Substitutions in a nanobody against ribosomal protein uS9

The target is small ribosomal subunit protein uS9.

Target sequence: MKEVIDTVGRRKTSVARVFMSPGKGKIVVNKLPVEEYFKDEFKRSQALKPLAVAEKQNDFDITINVKGGGLTGQSGAVSLAIARALVEFDESIRAALRPDRLLTRDPRMVERKKYGKKKARKSFQFSKR

Starting nanobody, numbered sequentially along the chain: QVQLVETGGGLVQAGGSLRLSCATSGFTYRFYVEGWYRQAPGKERELVASIFFDGDIKYADSVKGRFTISRDNAKNTISLEMNSLKPDDTAVYYCNIRSILRPSDNNWGQGTQVTVSS

Structure prediction before any mutation:
């Protein structure tokens, strides 16, 4: 059974990769509980806001790898990656996640990375690098 | 215990206005979203408007431009000003407050009926 949705979010120089599967709301960031990684409640609330907006706070377990930038940029990158995962799970959630701040950032800072085609290599069956 | 008390529902003719209020008490968290939901008979409960702790506001497409949500922090009250009401706005309206950080902290009022007649 395929249960894992894999998305990427970017904010400034921060990059977050989210792996989301059905669950009960367990969230891990860089191998730490989310409250241990984002100790500042404001940054943690910003990172998790898409789940509250979509009303999916107890529906998934989420593993997050984030790197680059500071914690403020990282929290934004995580928010975007989660928002994209929610839309991939259920496209109707897209409307709930507008305005653009939850799904789209300044175009000059955001590269479209959704799986599929686009500037990304056509497939990973080409060699890895 | 968190308590939510809605007031302001009633019967109004199409094109009219109502203002709903929700008094909240008993919650202790800082990172929350407050909002109004509605449920018409035979339909699922749907979001009408929400306001986040950081000031972001969100409206359902069906009410944009007609409804305004606001918060009075001194009175712990959120309000929904409803203008240009349509028969399709007829529903029970529920106040909700929930924590962004603790999903189990999700609290609902008992609801207030809004009926819009043609």
């Amino acid at each position: 059974m395929k249960e894992v949705i894999d998305t990427v979010g970017r904010r400034k120089t921060s990059v977050a990769r989210v792996f989301m599967s059905p669950g009960k709301g367990k969230i891990v960031v860089n191998k730490l509980p989310v409250e241990e990684y984002f100790k500042d409640e404001f940054k943690r609330s910003q990172a998790l806001k898409p789940l509250a907006v979509a009303e999916k706070q107890n529906d998934f377990d989420i593993t997050i790898n984030v790197k680059g930038g500071g914690l403020t940029g990282q929290s934004g990158a995580v928010s975007l990656a989660i928002a994209r995962a929610l839309v991939e799970f259920d496209e109707s959630i897209r409307a709930a996640l507008r305005p653009d701040r939850l799904l789209t950032r300044d175009p000059r800072m955001v590269e479209r990375k959704k799986y599929g085609k686009k500037k990304a290599r056509k497939s990973f069956q080409f060699s890895k690098r | 215990q968190v308590q939510l008390v809605e007031t302001g529902g009633g019967l109004v003719q199409a094109g009219g206005s109502l203002r709903l209020s929700c008094a909240t008490s008993g919650f202790t968290y800082r990172f929350y979203v407050e909002g109004w939901y509605r449920q018409a008979p035979g339909k699922e409960r749907e979001l009408v408007a929400s306001i986040f702790f950081d000031g972001d506001i969100k409206y359902a497409d069906s009410v944009k431009g007609r409804f305004t949500i606001s918060r009075d922090n001194a009175k712990n009250t959120i309000s929904l000003e409803m203008n240009s009401l349509k028969p399709d706005d007829t529903a029970v309206y529920y106040c909700n407050i929930r924590s962004i950080l603790r999903p189990s902290d999700n609290n609902w009022g008992q609801g207030t009926q809004v009926t819009v007649s043609s």

All structures and binding outcomes here are computed predictions, and none has been measured in an assay.

Trial 1. Phe52Gln replaces a CDR2 ring lying against target Lys49 and Val53, and Pro103Val a CDR3 proline resting on target Gln57 and Asn58. In a word, the prediction is worse, and by a wide margin. The model cannot place this variant reliably. Losing a hydrophobic ring is a plausible cause, as is loosening CDR3.

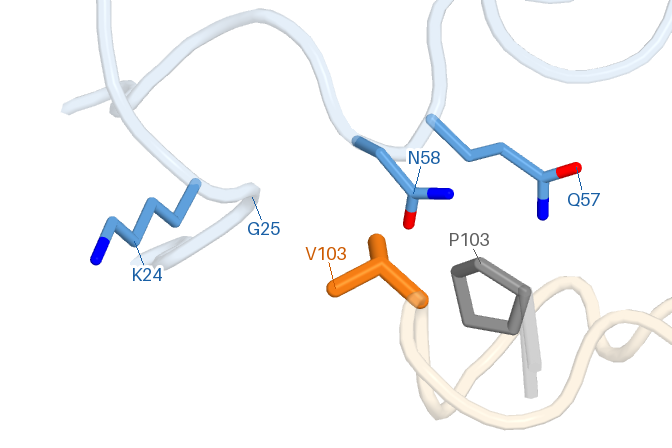
Pro103Val near target Gln57 and Asn58, with the old side chain gray, the new one orange and target residues blue. Here and below, any dashes link polar atoms that lie close in one sampled model; only those that persist from model to model count as bonds in the text.

Trial 2. Arg30Thr and Phe31Tyr alter CDR1, where Arg30 grazes target Glu41 and Phe31 sits on the target's helical Glu41, Phe42 and Ser45. With this pair, the starting design is predicted to be outperformed, and both substitutions are carried forward. Tyr31 keeps the same partners, while Thr30 has no lasting contact. The pose shifts, easing binder Phe53 away from target Ser45. These contacts do not explain the gain.

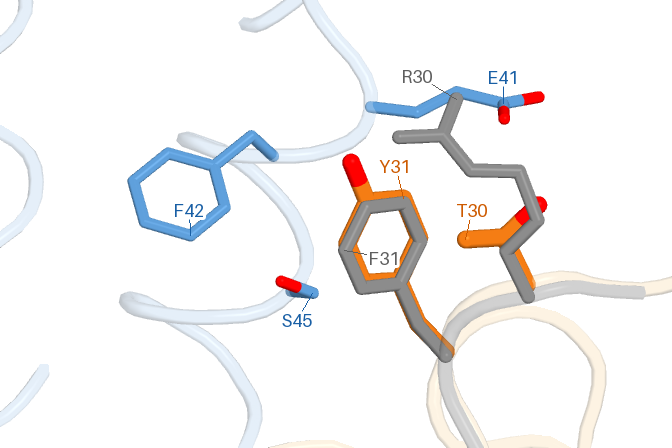
Arg30Thr and Phe31Tyr with target Glu41, Phe42 and Ser45, the old binder overlaid on the new pose.

Trial 3. Phe52Ser removes the ring from target Lys49 and Val53, and Ile57Asp changes a CDR2 residue with no persistent contact. The modelled binder falls far short of the best design so far. Ser52 only brushes target Lys49, Asp57 finds no partner, and binder Lys58 leaves target Ala96 as the pose moves. Serine is probably too small and polar to cover this patch.

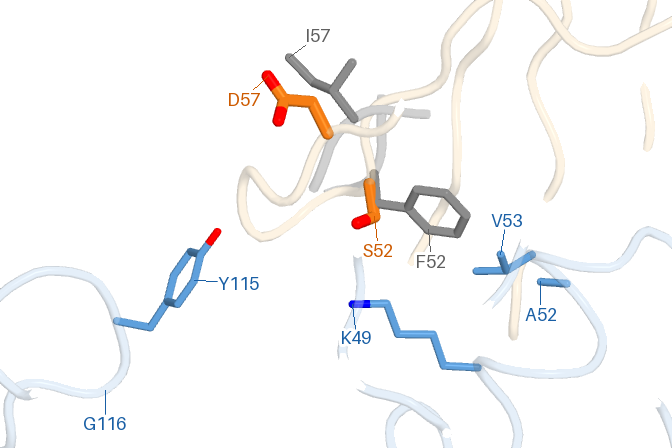
Phe52Ser and Ile57Asp with target Lys49, Ala52 and Val53.

Trial 4. Lys58Glu and Arg98Leu replace two hydrogen-bond donors to the target backbone. Lys58 in CDR2 bonds to target Val53 and leans on it and Ala96, while Arg98 in CDR3 bonds to target Ala52. The predicted complex appears far less stable than the best design so far. No dependable pose emerges, perhaps because neither new side chain can donate those bonds.

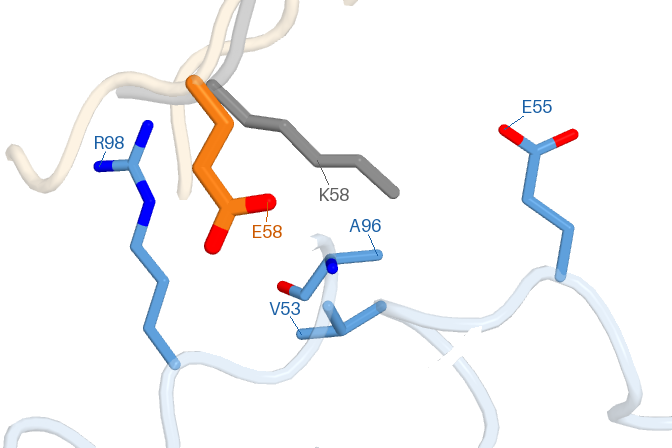
Lys58Glu overlaid on the earlier pose, with target Val53, Glu55 and Ala96.

Trial 5. Tyr31Phe takes the hydroxyl off the ring on target Glu41, Phe42 and Ser45. Ile100Leu reshapes a CDR3 residue that contacts target Ser45, Leu48 and Ala52 and bonds through its backbone to target Gln57. For predicted binding, this is a large step backward. The pose is uncertain; leucine's different branching may fit the helix poorly, but the two effects cannot be separated.

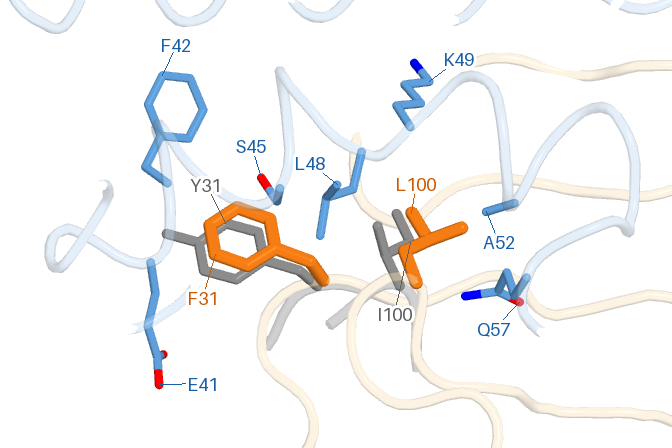
Tyr31Phe and Ile100Leu overlaid on the earlier pose, with target Phe42, Ser45, Leu48 and Ala52.

Trial 6. Asp54Val removes a CDR2 salt bridge to target Lys49, and Gly55Ser changes its neighbour, which has no regular contact. With both made, the nanobody is expected to bind far worse. There is no trustworthy pose to inspect. The lost charge pair is a likely cause, although the loop may also need glycine's flexibility.

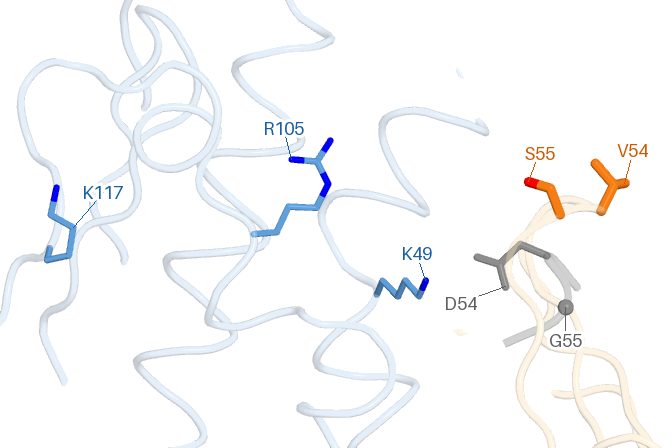
Asp54Val and Gly55Ser with target Lys49, Arg105 and Lys117.

Trial 7. Tyr31Phe, on target Glu41, Phe42 and Ser45, comes with Arg98Lys, at the hydrogen bond to target Ala52. The computed verdict, in a word, is worse. Phe31 keeps its packing, but Lys98 loses the bond and only skims target Glu55 and Gln57. In the shifted pose, binder Ile100 gains target Lys49 and binder Lys58 loses target Ala96. Positive charge alone seems not to replace arginine's reach and bonding geometry.

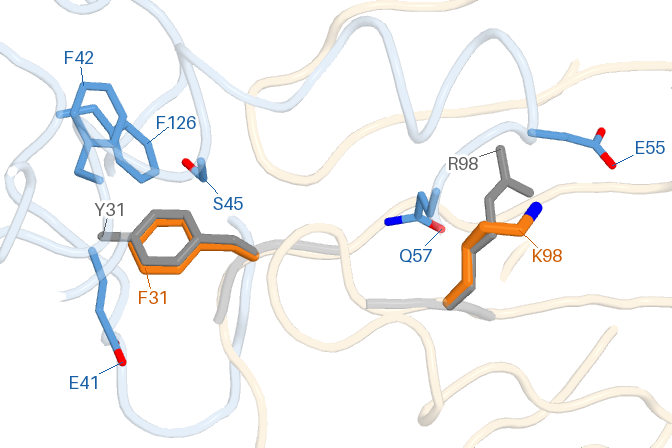
Tyr31Phe and Arg98Lys with target Glu41, Phe42, Ser45, Glu55 and Gln57, the old binder overlaid on the new pose.

Trial 8. Tyr31Phe, against the same three target residues, is paired with Ile57Thr, at a position without a steady contact. The best design so far is predicted to remain much the better binder. The variant has no clear placement. Suspicion falls on the missing hydroxyl, though Ile57 could be supporting the shape of CDR2.

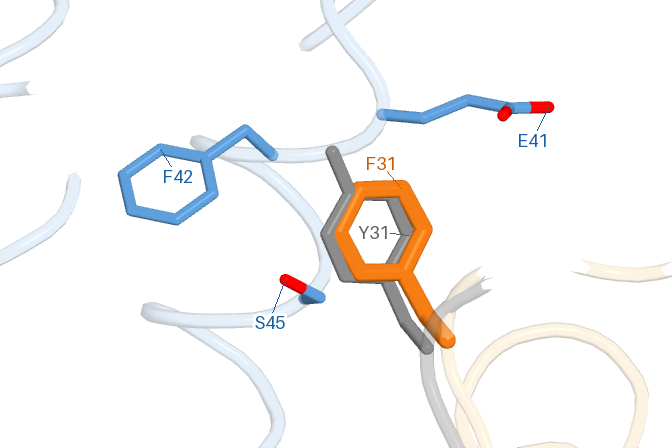
Tyr31Phe with target Glu41, Phe42 and Ser45.

Trial 9. Tyr31Lys replaces the ring on target Glu41, Phe42 and Ser45, and Asp54Thr the carboxylate paired with target Lys49. In the prediction, this binder greatly underperforms the best design so far. Its pose is unresolved. Any attraction between the new lysine and target Glu41 presumably fails to repay the loss of a ring and a salt bridge.

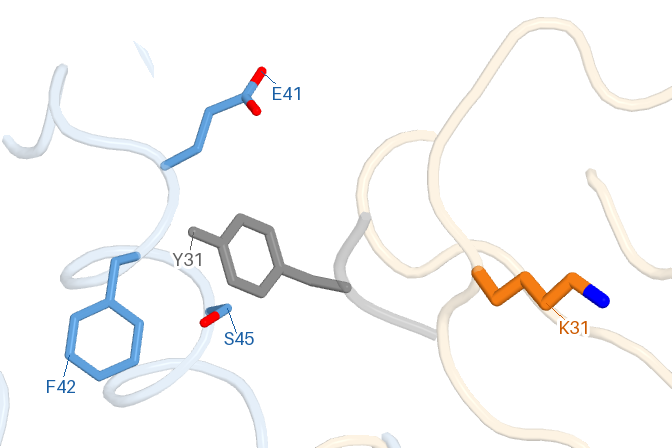
Tyr31Lys overlaid on the earlier pose, with target Glu41, Phe42 and Ser45.

Trial 10. Phe52Tyr adds a hydroxyl to the ring on target Lys49 and Val53, while Lys58Ile replaces the lysine touching target Val53 and Ala96. The modelled complex looks much less stable than the best design so far. No convincing pose is found. The hydroxyl may crowd the patch, and isoleucine's side chain cannot hydrogen-bond to the target backbone.

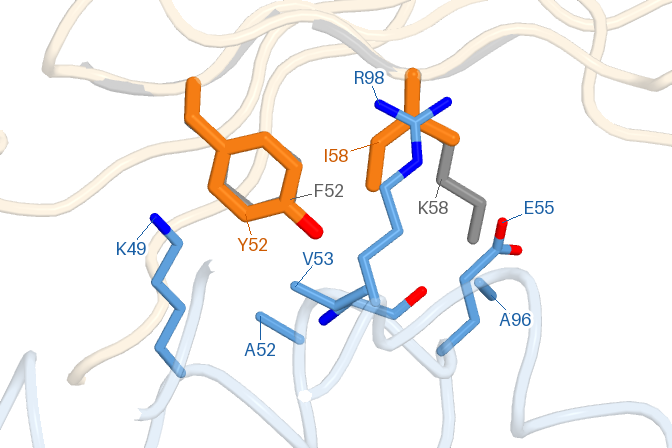
Phe52Tyr and Lys58Ile overlaid on the earlier pose, with target Lys49, Val53 and Ala96.

Trial 11. Phe52Asn puts an amide in place of the ring on target Lys49 and Val53, and Ser99Asn changes a CDR3 residue whose backbone bonds to target Gln57. In terms of predicted binding, this is a major setback. The model settles on no pose. Since asparagine could still make that backbone bond, the missing ring is the likelier cause.

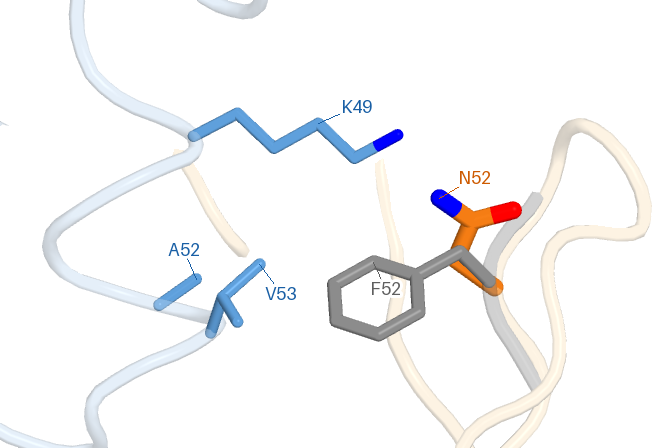
Phe52Asn overlaid on the earlier pose, with target Lys49, Ala52 and Val53.

Trial 12. Phe53Trp enlarges a CDR2 ring that lightly touches target Ser45 and Gln46, and Leu101Ile alters a CDR3 side chain lying on target Glu41, Arg44 and Ser45. If both are made, the nanobody is expected to bind worse. Trp53 reaches target Phe42 and Ile101 keeps the same partners, but the pose moves and binder Lys58 loses target Ala96. Accommodating the new shapes may cost contact elsewhere.

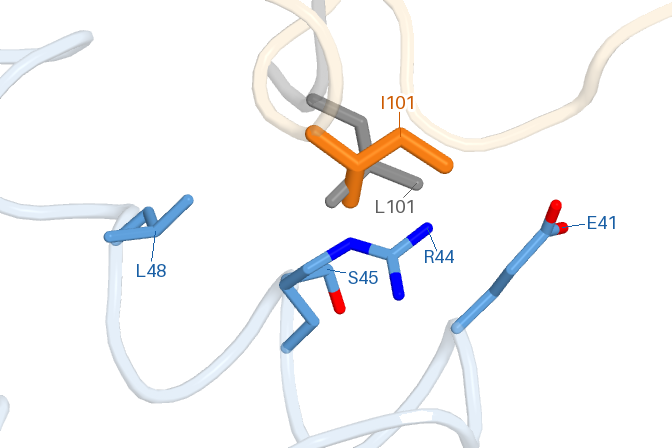
Leu101Ile with target Glu41, Arg44, Ser45 and Leu48.

Trial 13. Lys58Tyr and Ile100Phe introduce rings where lysine meets target Val53 and Ala96 and isoleucine meets target Ser45, Leu48, Ala52 and Gln57. The best design so far stays far ahead in predicted binding. Without a reliable pose, crowding against the target helix is only a guess.

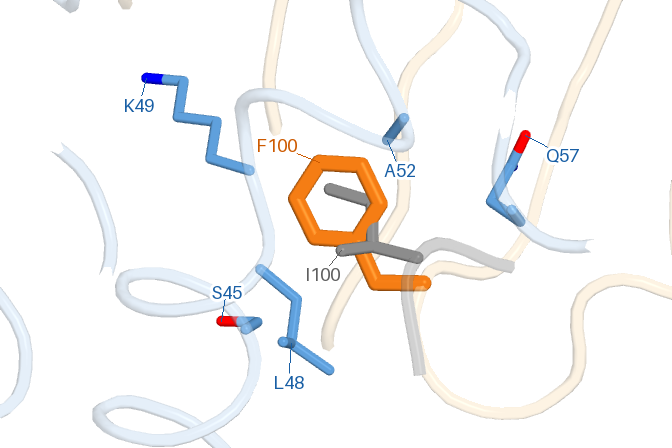
Ile100Phe with target Ser45, Leu48, Lys49, Ala52 and Gln57.

Trial 14. Lys58Asn shortens the side chain on target Val53 and Ala96, and Ser99Asp adds a charge where the binder's backbone bonds to target Gln57. The modelled binder outperforms the best design so far, and both substitutions are kept. Asn58 hydrogen-bonds to target Arg101, and Asp99 retains the backbone bond. As the pose shifts, binder Tyr31 gains hydrogen bonds to target Asp106 and Arg108, and framework Leu47 meets target Glu55. Binder Ile100 gives up target Ala52 and Gln57. The new polar contacts probably outweigh those losses, but neither substitution can be credited alone.

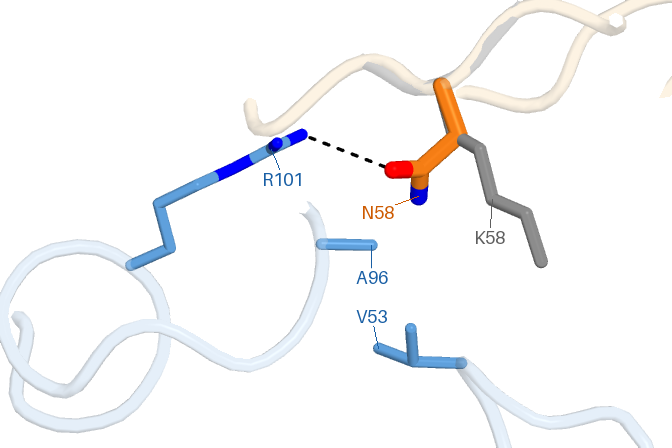
Lys58Asn with target Val53, Ala96 and Arg101, the old binder overlaid on the new pose.

Trial 15. Arg98Met replaces the donor to the backbone of target Ala52, and Pro103Ser the proline resting on target Gln57. The computed complex appears far less stable than the best design so far. Its geometry is uncertain, but methionine cannot supply arginine's hydrogen bond, and serine may leave CDR3 too mobile.

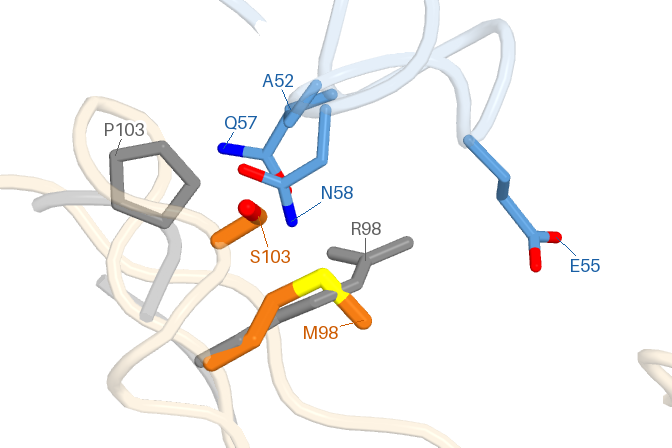
Arg98Met and Pro103Ser overlaid on the earlier pose, with target Ala52, Glu55, Gln57 and Asn58.

Trial 16. Tyr31Phe removes the hydroxyl from a residue now bonded to target Asp106 and Arg108, while Asp56Ser removes a CDR2 carboxylate bridging target Lys49 and Arg101. Predicted binding takes a large step backward. No credible pose results, plausibly because two sets of polar contacts go at once.

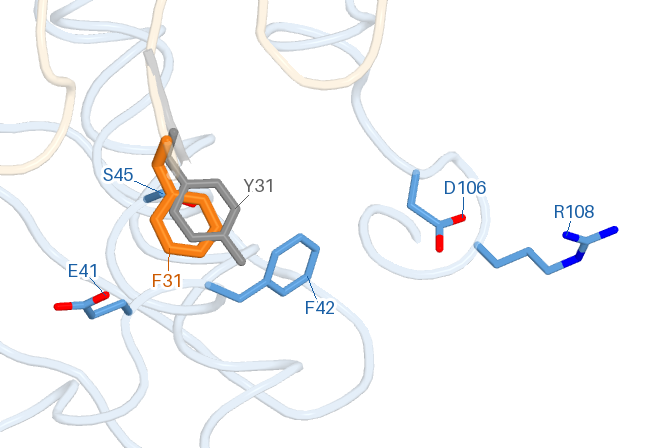
Tyr31Phe with target Glu41, Phe42, Ser45, Asp106 and Arg108.

The best design overall comes from trial 14 and carries Arg30Thr, Phe31Tyr, Lys58Asn and Ser99Asp. It is predicted to bind far better than the starting nanobody, with moderate confidence in the modelled interface.

Final sequence: QVQLVETGGGLVQAGGSLRLSCATSGFTYTYYVEGWYRQAPGKERELVASIFFDGDINYADSVKGRFTISRDNAKNTISLEMNSLKPDDTAVYYCNIRDILRPSDNNWGQGTQVTVSS

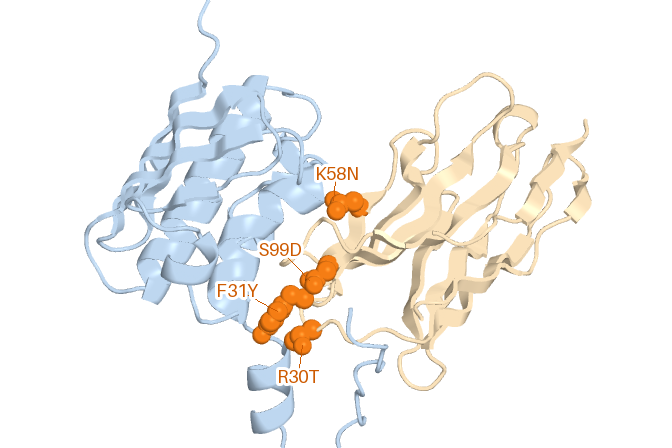
The final complex, with the target pale blue, the binder pale orange and side chains that differ from the start as orange spheres.

Against this target, the predictions favor hydrophobic packing along the helical surface from Glu41 to Val53, surrounded by polar contacts. Binder Tyr31, Phe52, Phe53, Ile100 and Leu101 supply the packing, and Tyr31 also bonds to target Asp106 and Arg108. Facing target Lys49 and Arg101, the favored CDR2 has acidic Asp54 and Asp56 and a neutral amide at 58. In CDR3, Arg98 holds the backbone of target Ala52, while the backbone of Asp99 and the ring of Pro103 meet target Gln57. Framework Tyr37 and Leu47 cover target Glu55.

Because every substitution comes in a pair, preferences at single positions remain inferences. With that caution, the predictions argue against removing the binder's hydroxyl at 31, the carboxylates at 54 and 56, the arginine at 98 or the proline at 103. They also disfavor small polar residues or tyrosine at 52, tryptophan at 53, glutamate or bulky hydrophobic residues at 58, and reshaped side chains at 100 and 101.